Target, arsenate reductase (glutaredoxin) from Bacteriovoracales: MKKAILIHNPRCSKSRGAKEILEEQGIEFDTIDYLKDGLKEKLLSHLPSLLGLTYKEMVREKEDVYKELGLSNKNPSDKEWIQILMKHPILIERPIFIYGERAVVARPSELVTSIL

Starting nanobody, numbered sequentially along the chain: EVQLVESGGGLVRAGGSLRLSCAASLRTFTLSKYLMGWFRQDPGKEREFVAAINWENGRTSYPDSVKGRFTISKDNARNAVYLQMNNLKPEDTAVYYCAVTRINRGFDDKIAYWGQGTQVTVSS

This is the structural model for those sequences.
Amino acid sequence: MKKAILIHNPRCSKSRGAKEILEEQGIEFDTIDYLKDGLKEKLLSHLPSLLGLTYKEMVREKEDVYKELGLSNKNPSDKEWIQILMKHPILIERPIFIYGERAVVARPSELVTSIL
Amino acid sequence: EVQLVESGGGLVRAGGSLRLSCAASLRTFTLSKYLMGWFRQDPGKEREFVAAINWENGRTSYPDSVKGRFTISKDNARNAVYLQMNNLKPEDTAVYYCAVTRINRGFDDKIAYWGQGTQVTVSS
Repeated sequence: MKKAILIHNPRCSKSRGAKEILEEQGIEFDTIDYLKDGLKEKLLSHLPSLLGLTYKEMVREKEDVYKELGLSNKNPSDKEWIQILMKHPILIERPIFIYGERAVVARPSELVTSIL
Repeated sequence: EVQLVESGGGLVRAGGSLRLSCAASLRTFTLSKYLMGWFRQDPGKEREFVAAINWENGRTSYPDSVKGRFTISKDNARNAVYLQMNNLKPEDTAVYYCAVTRINRGFDDKIAYWGQGTQVTVSS
């Protein structure tokens, strides 16, 4: 079976919509409430390759913590990014759907079907 | 940088059809790692997703509101996408915007490139 994970914020309409679409499609998947439970280092280390994005490209620049850390003027290493995102998971753009070796930021929610 | 030019909007009676076109002007890269798509917006409302196509593998995405009536397609030679809109309803009246973004990043107002929009009006 292919691994399927939704990195989910239940307070985000795009994230709720993505979950609904996956359920309607009969896709079996695990849900991570990343703001409540955090993101594990191993998952964070794989996200760039799954998405084909840099860490900076998958974060929300509008967050207060992004500005407080001065991230627009920095070039953190991969290890530094993982630590930042474990401490400040709000920075991650959501939702992220992972399906096997592929992932997508599902904005809009319908994009979850683009990698099935 | 990317410039997007929409065309094909207009006035049509309910039940009719229109075909929108969007040409991408690319200076330094190709669309191979990008999504192209269409959104629509009424004044005072949020943009609504209409269709997307993954340039690499041709997969398409649609919301339920247009599924079965609208078809997105691409033309690699022209770096263009088309939106065939059939069985149009008054509810489809909106300004339609073309957009392009990286395949896995999704559409975000600051990350995606957006066209200027083309008006579609469906009369009852």

All structures and outcomes here are computed predictions, with no experimental confirmation.

## Mutant 1: R59I/D108T

Introduced into the starting design, R59I/D108T boosted predicted binding. In CDR3, D108 had sat near the target's E93, another negative charge, whereas T108 rested against target R107. In CDR2, I59 gave up the arginine's contact with target S114. Binder K110 also gained contacts with target K56 and E61. Relief of charge repulsion was a plausible cause, though neither change was tested alone. This mutant became the current lead.

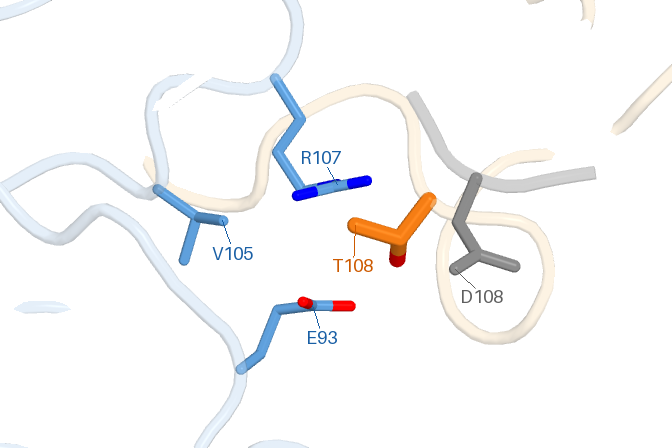
D108T near target E93, V105 and R107, with the old side chain gray, the new one orange and target residues blue. In every panel, a dashed line is a polar contact in that particular model; the text goes by what most predictions agree on, which may be fewer bonds.

## Mutant 2: G106Y/I111V

G106Y/I111V was flagged as probably binding far more weakly than the current lead. In CDR3, G106 had only grazed target V105, R107 and L111, while I111 had leaned on target L53 and E57. The mutant could not be placed reliably, so its contacts were unknown. A tyrosine ring may have needed more room than the glycine's site offered. Neither change was kept.

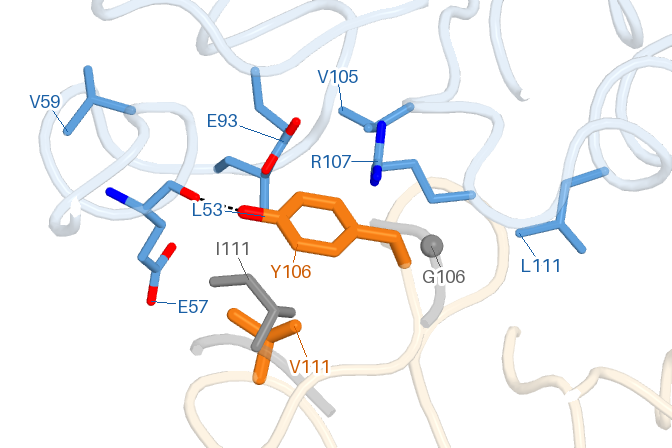
G106Y/I111V with target L53, E57, V105, R107 and L111.

## Mutant 3: R105Y/G106R

Against the target, R105Y/G106R made for a much worse predicted binder. In CDR3, R105 had hydrogen-bonded to the backbone of target G52 and lain against target L53. No dependable binding mode emerged. Losing that arginine could have hurt, as could putting a long, positive side chain at 106 beside the target's R107. The lead stood.

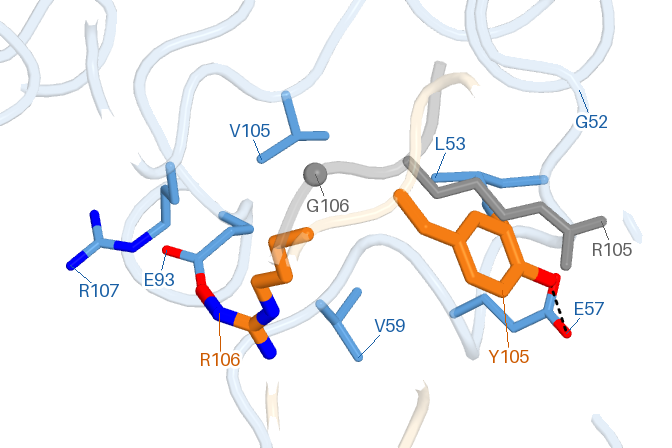
R105Y/G106R with target G52, L53, E93, V105 and R107.

## Mutant 4: G106L/D109E

In the model, G106L/D109E appeared to leave the nanobody far worse at binding, with no trustworthy complex. D109, in CDR3, had made only slight contact with target K62, and glutamate preserved its charge. Suspicion therefore fell more on the leucine replacing G106, although the pairing prevented a firm assignment. Both were dropped.

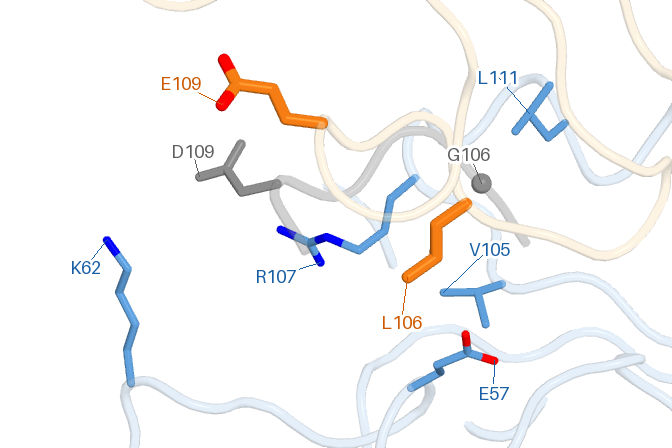
G106L/D109E with target K62, V105, R107 and L111.

## Mutant 5: N104L

The N104L variant was predicted to bind much less tightly than the current lead. In CDR3, N104 had touched target L51, hydrogen-bonded to the backbone of target A103, and paired its own backbone with that of target V105, a strand residue. With leucine, the model found no convincing placement. This single change suggested that a branched hydrophobic side chain fitted poorly so close to the strand. It was discarded.

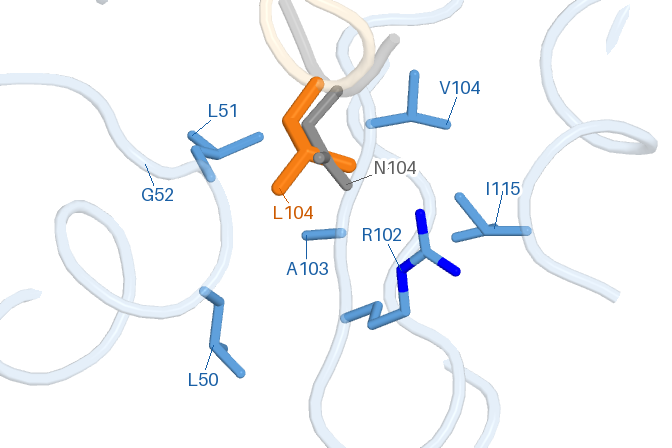
N104L with target L51, A103, V104 and I115.

## Mutant 6: N104T/K110L

Computed binding for N104T/K110L was likely far below that of the current lead, and the binding mode was unresolved. Threonine put a branch right beside the backbone that had paired with target V105. Leucine removed the charge of K110 in CDR3, which had formed a salt bridge with target E61 and a hydrogen bond to the backbone of target K56. Either change could have been responsible, and neither was retained.

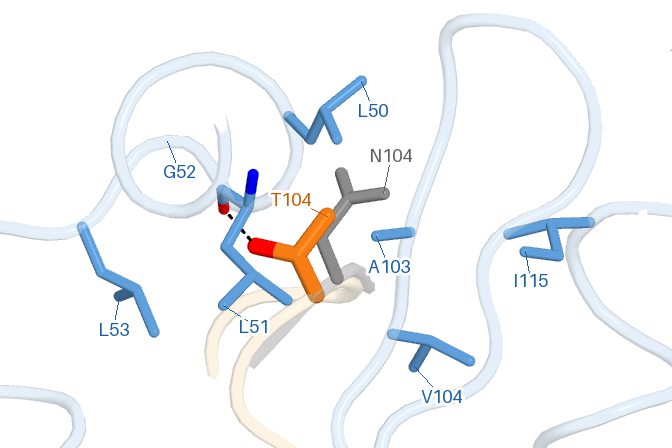
N104T with target L51, A103, V104 and I115.

## Mutant 7: R105E/G106R

Swapped into the current lead, R105E/G106R severely impaired predicted binding. No credible complex replaced the one in which R105 had engaged target G52 and L53. Glutamate would have brought a negative charge near target E57, while arginine again filled the glycine's place near target R107. Both were possible sources of repulsion, and the lead was unchanged.

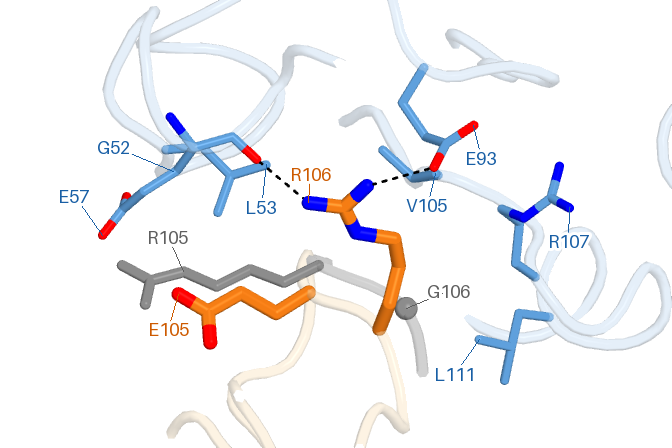
R105E/G106R with target G52, L53, E57, E93 and R107.

## Mutant 8: N104G

N104G was flagged as probably tighter than the current lead. Glycine lost the asparagine's contacts with target L51 and A103 but kept the backbone hydrogen bond to target V105. In CDR2, N54 gained a hydrogen bond to the backbone of target S114, and E56 a salt bridge with the target's R102. The backbone pairing was apparently what mattered at 104, and removing the side chain may have let the nanobody settle more comfortably. N104G was carried forward.

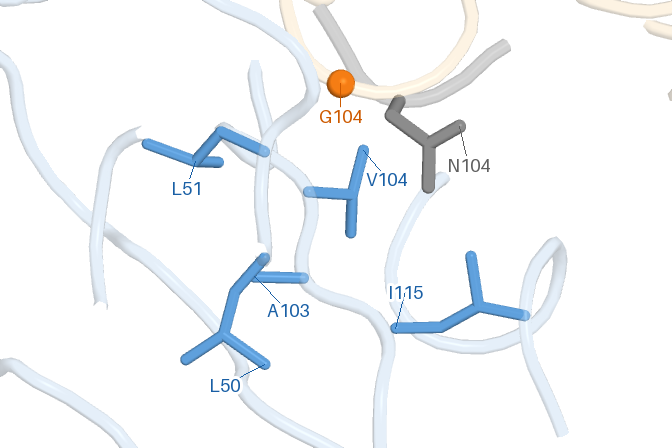
N104G with target L51, A103, V104 and I115.

## Mutant 9: I59S/G106M

I59S/G106M made for a far poorer binder in the prediction. S59, like the isoleucine, only brushed target T113 and S114. M106 pressed against target E93, V105 and R107, but binder R102 lost its salt bridge with target E57, and binder F107 lost contact with target P108. The methionine seemed to gain its contacts by displacing the surrounding loop. The mutant was set aside.

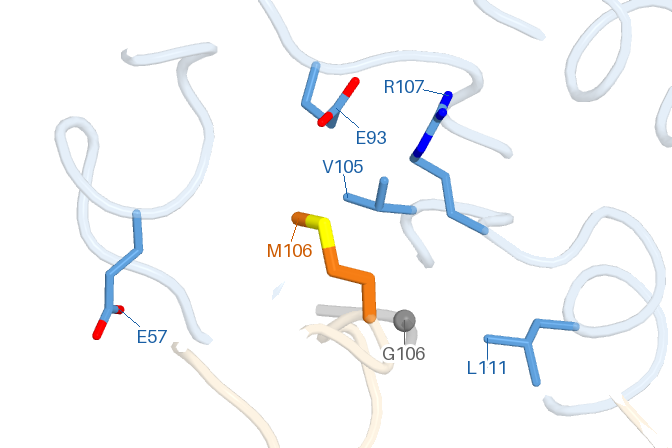
G106M with target E93, V105, R107 and L111.

## Mutant 10: S61D/G106Q

As modelled, S61D/G106Q left the nanobody much worse at binding, and its position on the target was uncertain. In the current lead, S61 of CDR2 had rested against target E110 and hydrogen-bonded to target T113. Aspartate would have set a negative charge beside that glutamate, and glutamine added bulk at 106. Their effects could not be separated, and both were dropped.

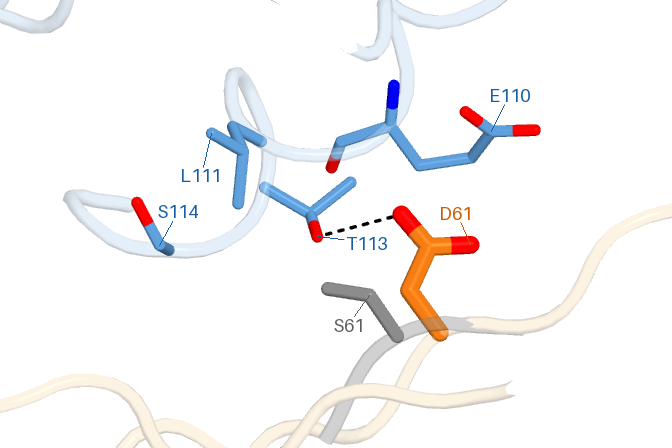
S61D with target E110, L111, T113 and S114.

## Mutant 11: G104S/I111L

The G104S/I111L variant was expected to bind far less tightly than the current lead. S104 kept the backbone bond to target V105 and added a hydrogen bond to the backbone of target L51. L111 lay against target L53 and E57, where isoleucine had only skimmed E57. However, two salt bridges disappeared: binder E56 with target R102, and binder R102 with target E57. The local gains may have shifted the nanobody away from more valuable partners. The lead stood.

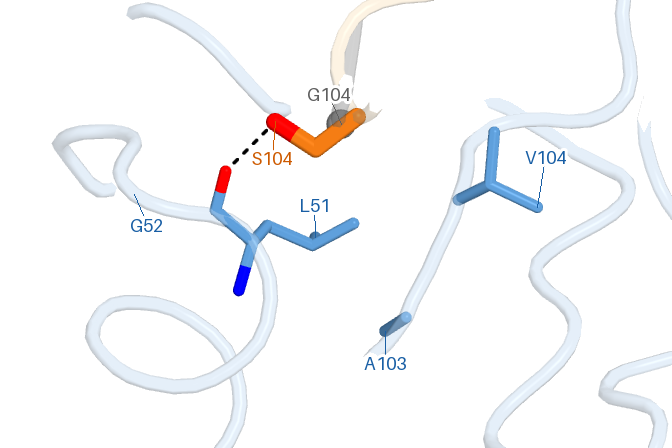
G104S with target L51, G52, A103 and V104.

## Mutant 12: N54H/G106V

Predicted affinity for N54H/G106V was likely much lower than for the current lead. Histidine replaced the asparagine that had hydrogen-bonded to the backbone of target S114, and valine introduced a branched side chain at 106. The model gave no reliable arrangement to inspect. The result was consistent with crowding at 106, though N54H could also have contributed. Neither was kept.

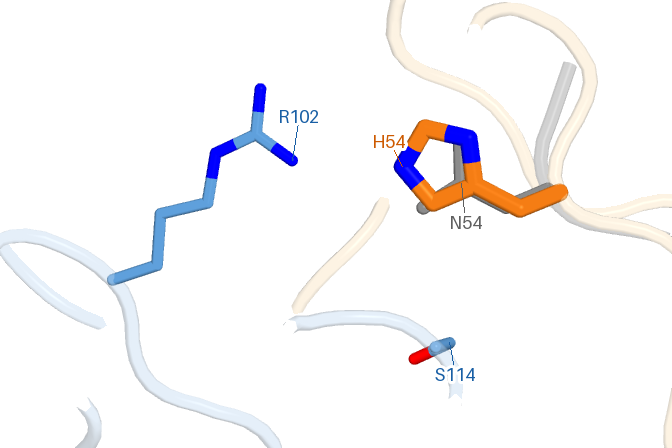
N54H with target R102 and S114.

## Mutant 13: R105W/G106M

Placed in the current lead, R105W/G106M sharply weakened predicted binding. R105 had by then formed a salt bridge with target E57. Tryptophan gave this up, lying against target G52 and L53 and hydrogen-bonding to the backbones of target L51 and G52. M106 again met target E93, V105 and R107. As in mutant 9, binder R102 lost target E57 and binder F107 lost target P108, which pointed toward the shared methionine. Both changes were discarded.

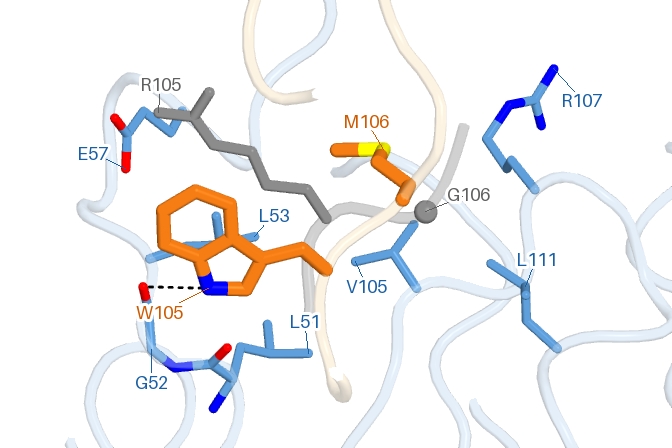
R105W/G106M with target L51, G52, L53, E57, V105 and R107.

## Mutant 14: N54W/I59A

N54W/I59A was flagged as probably far looser than the current lead. W54 traded the hydrogen bond to target S114 for contact with target L111 and S114, while A59 made no lasting contact. Binder E56 lost its salt bridge with target R102, and binder S61 lost target E110 and T113. The large ring may have pushed CDR2 off this helix, although the smaller residue at 59 could have shared the blame. The lead was unchanged.

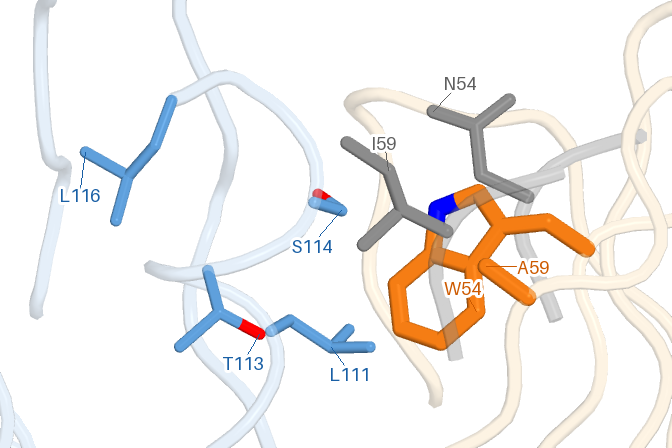
N54W/I59A with target L111, T113, S114 and L116.

## Mutant 15: R102Q/F107L

Against the target, R102Q/F107L made for a worse predicted binder. In CDR3, neutral Q102 lost the salt bridge with target E57 and found no other stable partner. L107 preserved the backbone hydrogen bond to target R107 and the contact with target L111, but no longer reached target P108. A new hydrogen bond from binder K110 to the backbone of target V59 apparently did not compensate. The pair was dropped.

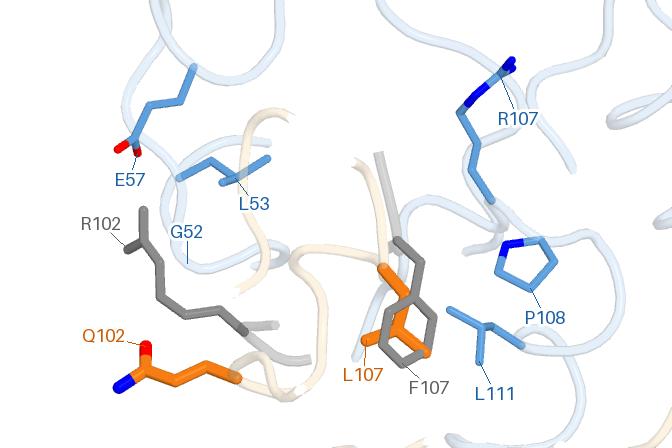
R102Q/F107L with target E57, R107, P108 and L111.

## Mutant 16: I103V/I111G

In the model, I103V/I111G appeared to leave the nanobody better at binding. Both changes shrank CDR3 side chains that had made little contact. V103 still only grazed target V104 and I115, now also target R102, and G111 lost the faint contact with target E57. Binder D109 gained a salt bridge with target K62. The loop may have been freer to adjust, but neither change could be credited alone. This mutant became the current lead.

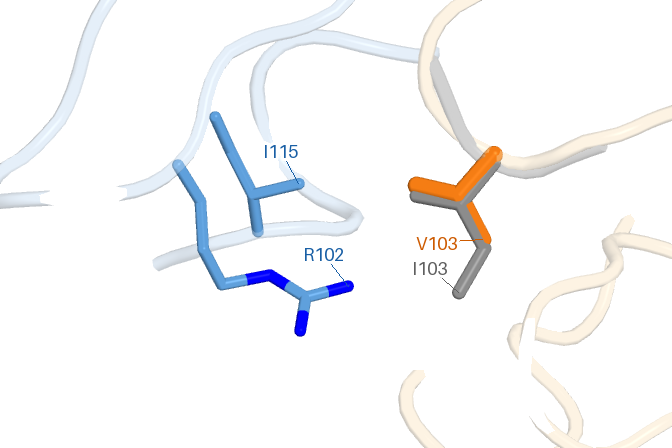
I103V with target R102 and I115.

## Mutant 17: S61L/R102Y

The S61L/R102Y variant was predicted to bind much less tightly than the current lead. L61 touched target E110 and L111 but could not make the serine's hydrogen bond to target T113. Y102 had no persistent partner, whereas arginine had bonded to the backbone of target G52 and paired with target E57. Binder I59 and T108 also lost contacts. As in mutant 15, removing the charge at 102 may have been costly. Neither change was retained.

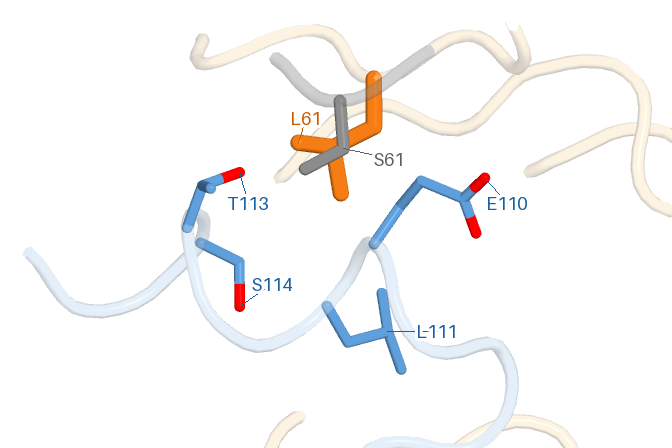
S61L with target E110, L111, T113 and S114.

## Mutant 18: L35F/A112I

Computed binding for L35F/A112I was likely better than that of the current lead. In CDR1, L35 had touched only target L111, whereas F35 spanned target V104, L111 and S114. Position 112 in CDR3 made no consistent contact as either alanine or isoleucine, and binder S61 lost its hydrogen bond to target T113. Fuller coverage of a largely hydrophobic patch was the likelier explanation, though an indirect effect of I112 remained possible. Both changes were kept.

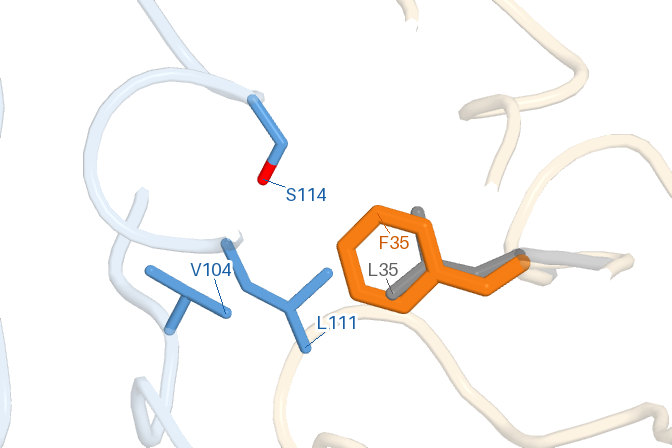
L35F with target V104, L111 and S114.

## What the predictions favored

Mutant 18 was the best design overall. It carried L35F/R59I/I103V/N104G/D108T/I111G/A112I and was predicted to bind far better than the starting nanobody, with a confidently modelled interface.

Final sequence: EVQLVESGGGLVRAGGSLRLSCAASLRTFTLSKYFMGWFRQDPGKEREFVAAINWENGITSYPDSVKGRFTISKDNARNAVYLQMNNLKPEDTAVYYCAVTRVGRGFTDKGIYWGQGTQVTVSS

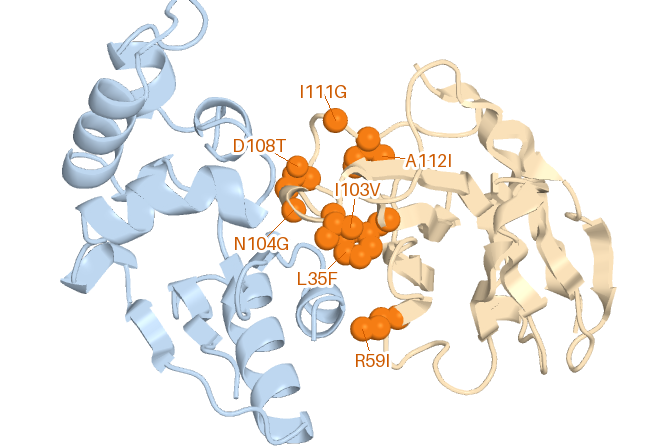
The final complex, with the target pale blue, the binder pale orange and side chains that differ from the start as orange spheres.

The predictions favored a CDR3 that lay close along the target, with backbone hydrogen bonds from binder G104 to target V105 and from binder F107 to target R107. Glycine was the best residue tried at 104, and the only individual change shown to help. Every mutant replacing G106 fared far worse, although each carried a second change.

Aromatic side chains suited the hydrophobic surface around target V104, P108 and L111, which was covered by binder F35, F107 and framework F49. Small polar residues suited the neighbouring helix, with binder N54 and N57 bonding to the backbone of target S114, and S61 to that of target E110.

Complementary charges completed the interface: binder R102 and R105 faced target E57, K110 faced target E61, and D109 faced target K62. Near target E93, the favored design had a neutral threonine at 108.

The predictions argued against side chains at 104 or 106, bulky residues at 54 or 61, acidic residues beside target glutamates, and loss of the charge at 102, though most of this evidence came from paired changes. Above all, they disfavored extra local contacts that came at the expense of established salt bridges.